The target, a bacterial polyketide cyclase (possibly one domain of it): MIKSNRKASFPYPIDQVWKLVTDLSNQTWRSDLDRFEKVDESHFIEYTKEGIQTDFKVTKADLYKVWKLEFKNKNIQGTWIGTFQYQDGQTILDFTENVTVKNTLLKPFVWFYLRKQQKQYFRDLEKALCYLSV

The starting nanobody: QVQLVESGGGLVQAGGSLRLSCAASGLDLSTQPLGWFRQAPGKEREFVAAISPDGGTKYADSVKGRFTISRDNSKNTQYLQMNSLKPEDTAVYYCAALRLPSGSIGDMTLYWGQGTQVTVSS

Backbone model:
């Protein structure tokens, strides 16, 4: 199992940050996705620009506190947990992924990919928040 | 055709040093995650070290602080500097490169070298 964690602060209201992260009807701010498909209120599918399909299930949605997902594709499965906190004009996001890789020799490489993906996610999120606030 | 060729293995006394090289053809190493693995007789292949295109590194606990992975993009070559060698480091060492044609983990292919023997005598 591979764990990847990234924490960041955004000088934006928690409701704006929560909405961007959790809005299953609009994830167009994500630069890594080709297509996002809402299946129902607790299931969605991400398609990367490379055509990789990942199935997601919402397992916890505690408004402005916790957003928890389970996911799988042909190479990996795991959990994604985002925690939200507002303090001193900052929304603090703490994202943790726990990933199981089917081919264990791929583990160190998947770890690099997850860190890169988390970094890109936070860059995209900040960019989207900036557009909304200007 | 992708080829990875290891060199620099050999016999060394405990406490000594070796530098392994892995030259690539048919794959640009500057854009791919790279690694070293090792396999002792009768054991499974195990992770040793990895380096990302942006320079991030990861090491197995058993080699951390003693081994250093690096690469030279101008030579399309990766290196493993092995210091303070122990008899437990005796193994065939394999160079690995990960092909990520689109940056997606869903389409990953590992390429392997033929291996180079490292023997550490006590």
């Amino acid at each position: 199992m591979i764990k990847s964690n990234r924490k960041a602060s955004f000088p934006y209201p928690i409701d704006q940050v929560w909405k961007l992260v959790t809005d299953l009807s609009n994830q167009t701010w994500r630069s890594d996705l080709d297509r996002f498909e809402k299946v129902d209120e607790s299931h969605f599918i991400e398609y990367t620009k490379e055509g990789i399909q990942t199935d997601f299930k919402v397992t916890k949605a505690d408004l402005y506190k916790v957003w928890k997902l389970e996911f799988k594709n042909k190479n990996i499965q795991g959990t994604w947990i985002g925690t939200f906190q507002y303090q001193d004009g900052q929304t603090i996001l703490d994202f943790t992924e726990n990933v199981t890789v089917k081919n264990t020799l791929l583990k160190p490489f998947v770890w690099f990919y997850l860190r890169k993906q988390q970094k890109q996610y936070f860059r995209d999120l900040e960019k989207a928040l900036c557009y909304l606030s200007v | 055709q992708v080829q990875l060729v290891e060199s620099g293995g050999g016999l060394v006394q405990a406490g000594g040093s070796l530098r392994l090289s892995c030259a690539a053809s048919g794959l640009d190493l500057s854009t791919q995650p790279l690694g070293w693995f090792r396999q002792a007789p009768g054991k499974e292949r195990e992770f040793v070290a990895a380096i990302s295109p942006d320079g991030g590194t990861k090491y197995a606990d058993s080699v951390k602080g003693r081994f250093t992975i690096s690469r030279d993009n101008s030579k399309n070559t990766q290196y493993l500097q092995m210091n303070s060698l122990k008899p437990e480091d005796t193994a065939v060492y394999y160079c690995a490169a990960l092909r990520l044609p689109s940056g997606s983990i869903g389409d990953m292919t590992l390429y392997w070298g033929q291996g180079t023997q490292v023997t550490v005598s006590s």

The site centred on a hydrophobic helical stretch of the target, from Leu105 to Tyr113. Target Phe109 lay against binder Pro33, Phe37, Leu98 and Leu110, while the binder's CDR2 covered target Trp111 and Phe112. CDR3 reached further, making backbone hydrogen bonds to target Asn75. Residues are numbered sequentially along each chain, without an antibody scheme. Nothing was measured: all structures and effects on binding were computed.

Round 1 applied p.Gly35Leu + p.Ser102Arg + p.Ile105Leu to the starting nanobody, the initial working design, and came out behind in the prediction. In CDR1, Leu35 gained packing on target Pro108 and Phe109, while binder Pro33 moved from that phenylalanine to target Phe112. Neither new CDR3 residue held a steady contact, so binder position 105 lost its hold on target Asn75, Ile76 and Tyr113, which may have outweighed the gain.

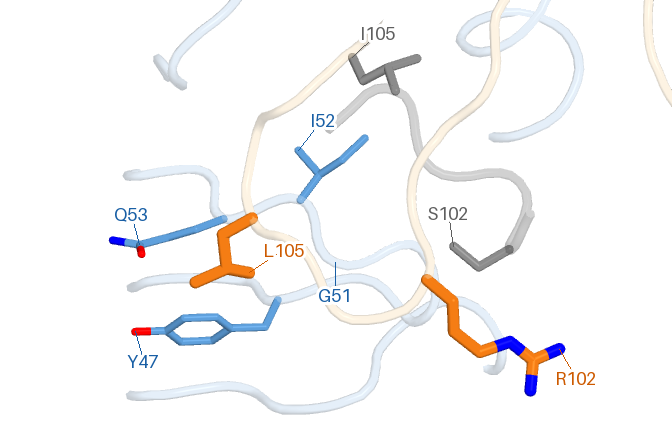
Mutations p.Ile105Leu and p.Ser102Arg near target Tyr47, Gly51, Ile52 and Gln53, with old side chains gray, new ones orange and target residues blue. In every panel, a dashed line is a polar contact in that particular model; the text goes by what most predictions agree on, which may be fewer bonds.

In round 2, p.Ser52Leu + p.Leu98Phe + p.Gly103Asn was computed to be unfavorable. Binder Ser52 and Leu98 had rested on target Phe112 and Phe109, respectively. Larger side chains may have crowded those rings, but the variant could not be placed reliably enough to tell.

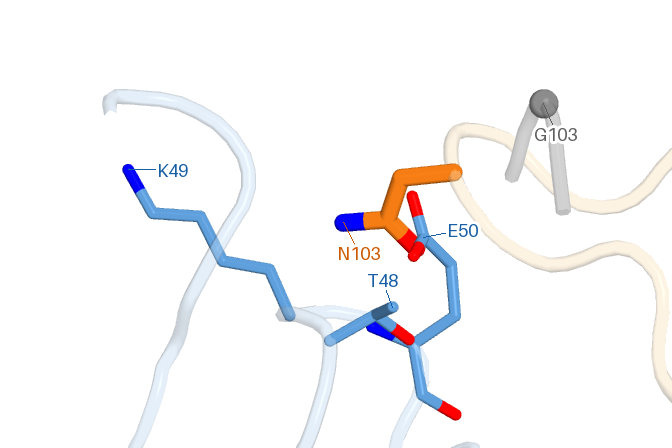
Mutation p.Gly103Asn, overlaid on the earlier pose beside target Thr48, Lys49 and Glu50.

The modelled interaction weakened in round 3's variant, p.Gly103Glu + p.Gly106Lys + p.Met108Ile. Within CDR3, Glu103 found no stable partner, and Lys106 lacked the glycine's backbone hydrogen bond to target Asn75. Binder Ile108 kept target Leu106 but lost Val110, perhaps because a branched side chain reaches less far than methionine.

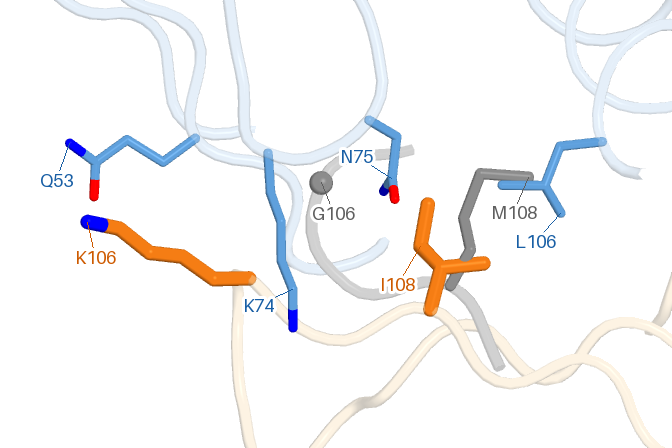
Mutations p.Gly106Lys and p.Met108Ile with target Gln53, Lys74, Asn75 and Leu106.

Round 4, p.Ile51Phe + p.Ser52Leu + p.Leu110Lys, was predicted to impair binding severely, and gave no trustworthy complex. Binder Leu110 had sat among target Leu105, Leu106 and Phe109. Burying a charge there would plausibly be costly, although the two CDR2 mutations could have contributed.

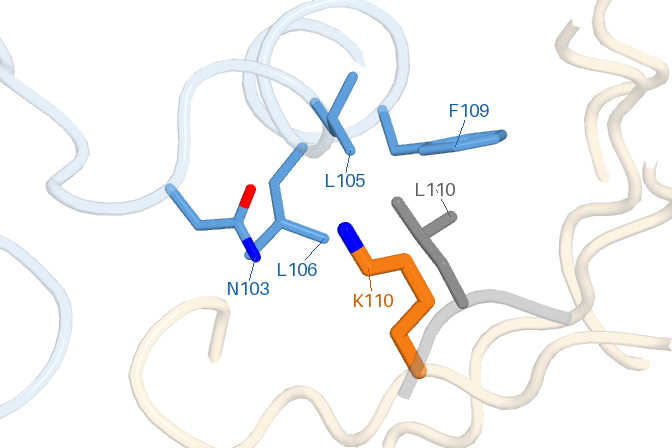
Mutation p.Leu110Lys with target Asn103, Leu105, Leu106 and Phe109.

For round 5, p.Gly35Phe + p.Ser52Tyr + p.Lys58Asp was expected to hurt. Its placement was also uncertain. Two small binder residues near target Phe109 and Phe112 had become aromatic, and aspartate lacked the long aliphatic stem that binder Lys58 could lay against target Trp111.

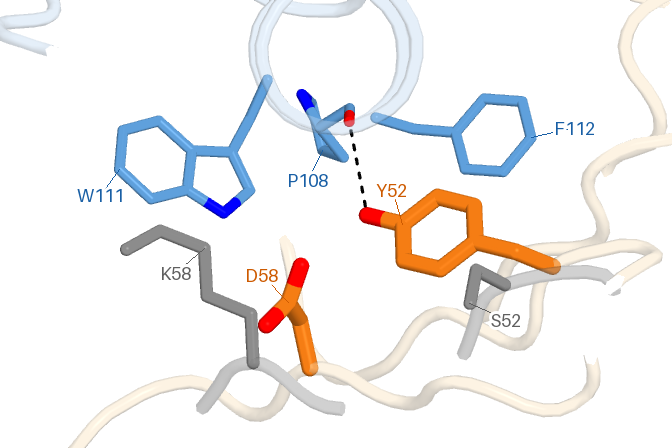
Mutations p.Ser52Tyr and p.Lys58Asp with target Pro108, Trp111 and Phe112.

Round 6 tried p.Ser52Gly + p.Leu98Ile + p.Leu110Phe, which fell behind in the prediction. Binder Ile98 and Phe110 kept their predecessors' partners, and Ala50 and Ser104 picked up target Phe109 and Thr48. Binder Gly52, however, only grazed target Phe112, suggesting that the small serine side chain had been useful.

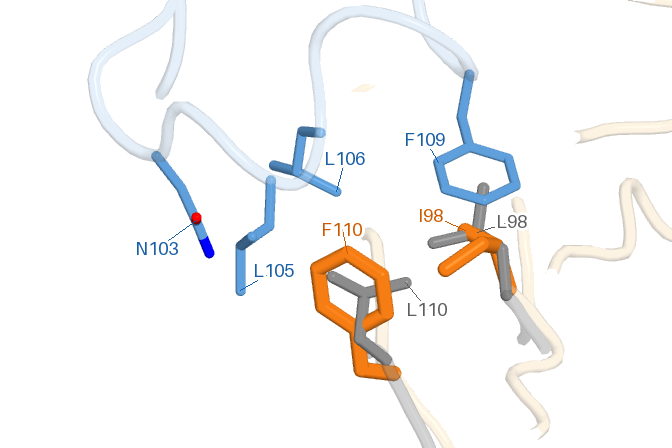
Mutations p.Leu110Phe and p.Leu98Ile beside target Leu105, Leu106 and Phe109.

With p.Leu34Ile + p.Ser52Arg + p.Lys58Met in round 7, the modelled interaction got weaker. As with every bulky replacement of binder Ser52, beside target Phe112, no dependable arrangement emerged, so contacts could not explain the result. The starting nanobody remained the working design.

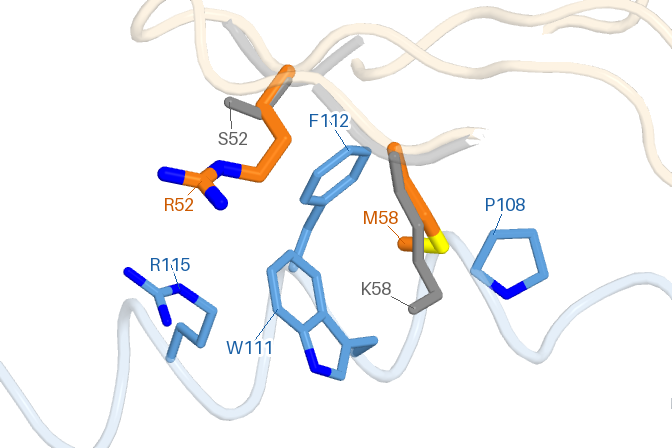
Mutations p.Lys58Met and p.Ser52Arg, overlaid on the earlier pose near target Pro108, Trp111, Phe112 and Arg115.

Round 8 tried p.Pro33Ser + p.Leu100Ile + p.Ile105Tyr, which came out ahead in the prediction. The binder shifted. Where its Ile105 had met target Asn75, Ile76 and Tyr113, Tyr105 lay against target Tyr47, Gly51, Ile52 and Gln53 and hydrogen-bonded to Asp34. A ring with a polar tip plausibly suited this partly polar surface, though its effect was not isolated. Binder Ser33 still met target Phe109, and Ile100 just brushed target Glu50. All three mutations entered the working design.

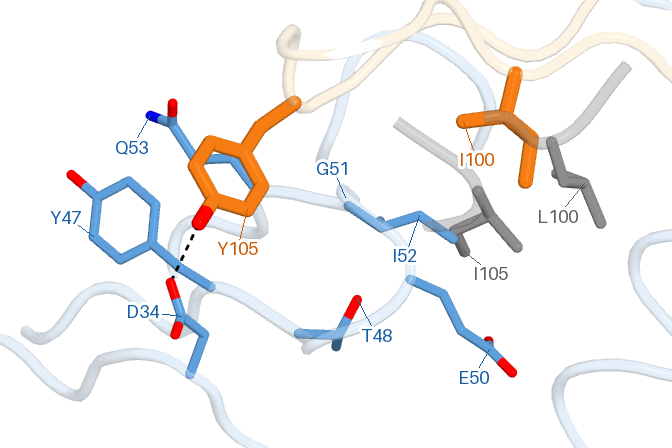
Mutations p.Ile105Tyr and p.Leu100Ile with target Asp34, Tyr47, Glu50, Gly51, Ile52 and Gln53.

In round 9, p.Ser33Phe + p.Gly35Ile + p.Gly106Arg was computed to be strongly unfavorable. Binder Arg106 formed a salt bridge with target Glu46, but approached the like charge of target Arg30 and lost the backbone pairing with target Gly51. The pose moved, and binder Phe33 reached target Phe112 as binder Ala50 and Ser52 left it. The added contacts apparently did not repay the displaced ones.

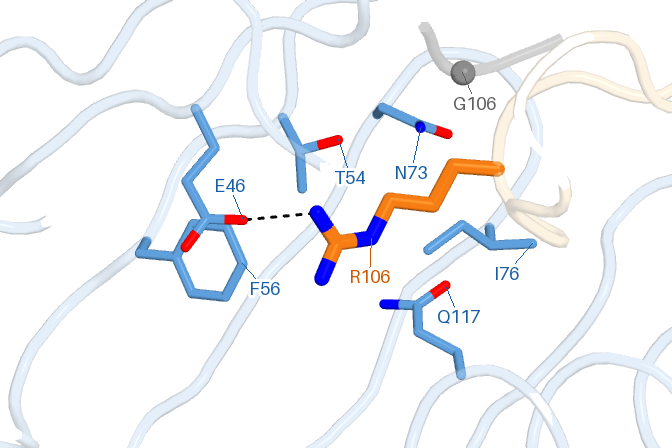
Mutation p.Gly106Arg among target Glu46, Thr54, Phe56 and Ile76.

Round 10, p.Ser104Arg + p.Tyr105Asp + p.Met108Asp, left predicted binding about level and was not carried forward. In a shifted pose, binder Arg104 hydrogen-bonded to the backbone of target Gly51, and Asp105 formed a salt bridge with target Lys74. These polar gains may have offset losing the tyrosine's contacts and those of binder Met108, whose replacement had no lasting partner.

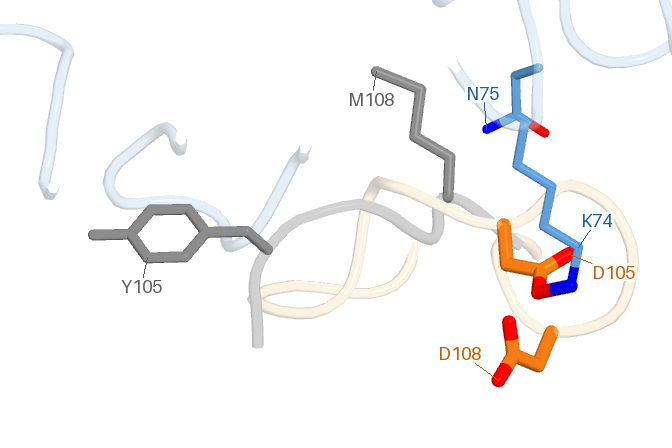
Mutations p.Tyr105Asp and p.Met108Asp with target Lys74 and Asn75.

Round 11 introduced p.Gly56Leu + p.Leu98Met + p.Met108Pro and was predicted to impair binding. Binder Leu56 gained target Trp111, Phe112 and Arg115, and Met98 stayed on target Phe109. Binder Pro108, however, retained only target Leu106, losing Tyr113 and the hydrogen bond to Asn75. Proline's rigid backbone may have reshaped CDR3, since the pose moved and binder Tyr105 also let go of target Asp34, Tyr47 and Gly51.

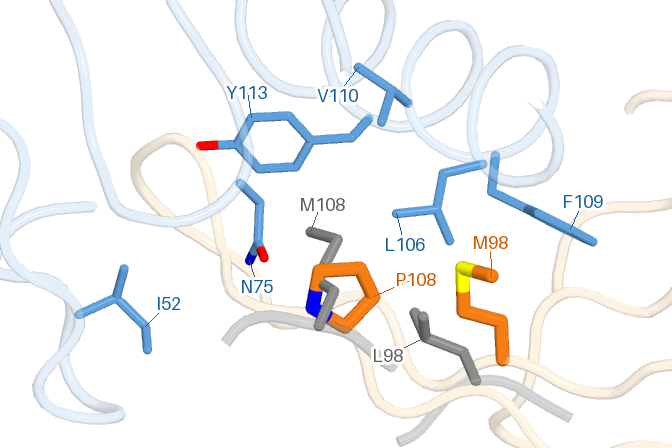
Mutations p.Met108Pro and p.Leu98Met with target Asn75, Leu106, Phe109 and Tyr113.

In round 12, p.Ser33Asn + p.Gly35Asn + p.Asp107Tyr came out far behind in the prediction. Binder Tyr107 still leaned on target Lys74 but could not replace the aspartate's salt bridge. Binder Asn35 put a polar amide against nonpolar target Pro108 and Phe109, and Met108 slipped off target Leu106 and Tyr113. A new salt bridge from binder Asp54 to target Arg115 seemingly could not compensate.

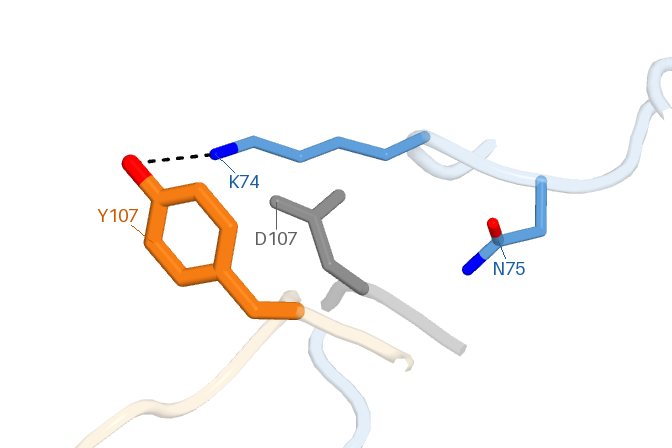
Mutation p.Asp107Tyr beside target Lys74 and Asn75.

With p.Gly35Ser + p.Ser52Thr + p.Met108Leu in round 13, the modelled interaction became much weaker. Binder Ser35 and Thr52 met target Phe109 and Phe112, respectively. Leu108 lacked the methionine's contact with target Tyr113 and its backbone hydrogen bond to target Asn75, while binder Lys58 lost target Pro108. These modest changes only partly explained so large a drop.

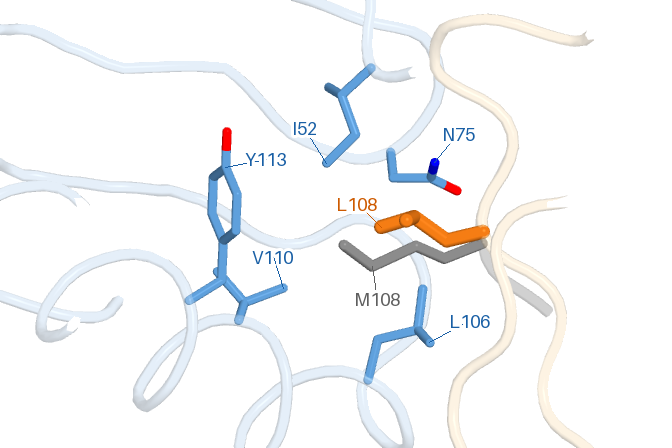
Mutation p.Met108Leu among target Ile52, Asn75, Leu106, Val110 and Tyr113.

For round 14, p.Gly56Asn + p.Lys58Leu + p.Ser102Gly was expected to help. Binder Ser102 had lacked a steady partner, whereas Gly102 hydrogen-bonded backbone to backbone with target Glu50 and Gly51, perhaps because glycine allows turns that other residues resist. Binder Leu58 kept target Pro108, Trp111 and Phe112 without bringing a charge to that nonpolar patch. Binder Asn56 made only glancing contact, and Tyr105 lost target Ile52 and Gln53. The three mutations joined the working design together, their separate contributions unknown.

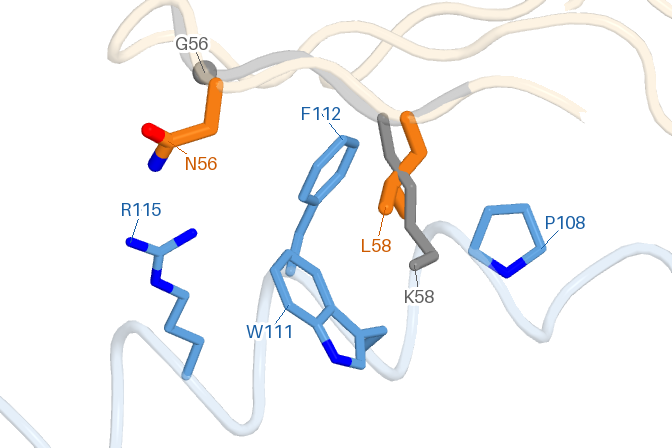
Mutations p.Lys58Leu and p.Gly56Asn with target Pro108, Trp111, Phe112 and Arg115.

Round 15, p.Asn56Tyr + p.Leu58Phe + p.Thr109Leu, was computed to be unfavorable. Binder Tyr56 covered target Trp111, Phe112 and Arg115, but Phe58 kept only target Phe112, as though the two rings competed for room. In CDR3, Leu109 settled on nothing, and Gly102 and Met108 lost their backbone hydrogen bonds to the target.

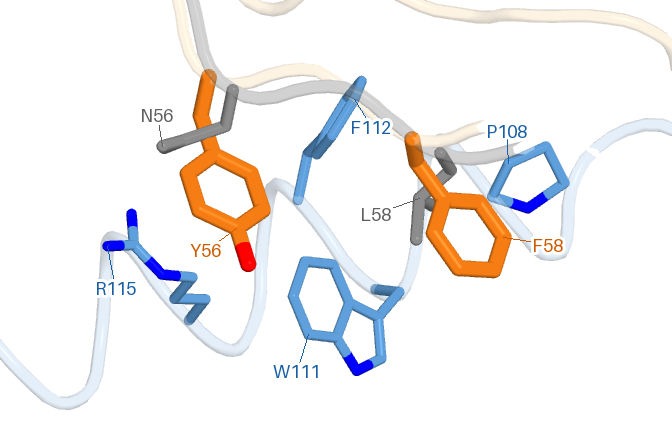
Mutations p.Leu58Phe and p.Asn56Tyr beside target Pro108, Trp111, Phe112 and Arg115.

The best design overall came from round 14: QVQLVESGGGLVQAGGSLRLSCAASGLDLSTQSLGWFRQAPGKEREFVAAISPDGNTLYADSVKGRFTISRDNSKNTQYLQMNSLKPEDTAVYYCAALRIPGGSYGDMTLYWGQGTQVTVSS

It carried p.Pro33Ser + p.Gly56Asn + p.Lys58Leu + p.Leu100Ile + p.Ser102Gly + p.Ile105Tyr and came out far ahead of the start in the prediction, with moderate confidence in its modelled interface.

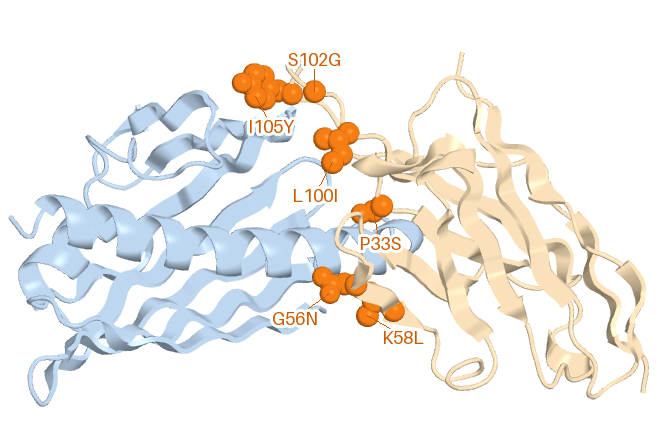
The whole final complex, with the target pale blue, the binder pale orange and side chains that differ from the start as orange spheres.

The predictions favored a hydrophobic binder face over the target's helical stretch. Binder Phe37, Leu98, Leu110 and Trp112 covered the patch formed by target Leu105, Leu106 and Phe109, while binder Phe47, Ala50 and Leu58 covered that of target Pro108, Trp111 and Phe112. Small residues seemed to suit the positions beside the target's phenylalanines: every variant replacing binder Gly35 or Ser52 fell behind, though always with other mutations present.

In CDR3, the predictions favored glycines at 102 and 106 for backbone pairing around target Gly51, tyrosine at 105 toward target Asp34 and Tyr47, aspartate at 107 near target Lys74, and a flexible methionine at 108 reaching target Leu106 and Tyr113. They argued against bulk at binder positions 35 and 52, positive charge at 106 or 110, and extra packing bought at the cost of CDR3's backbone hydrogen bonds.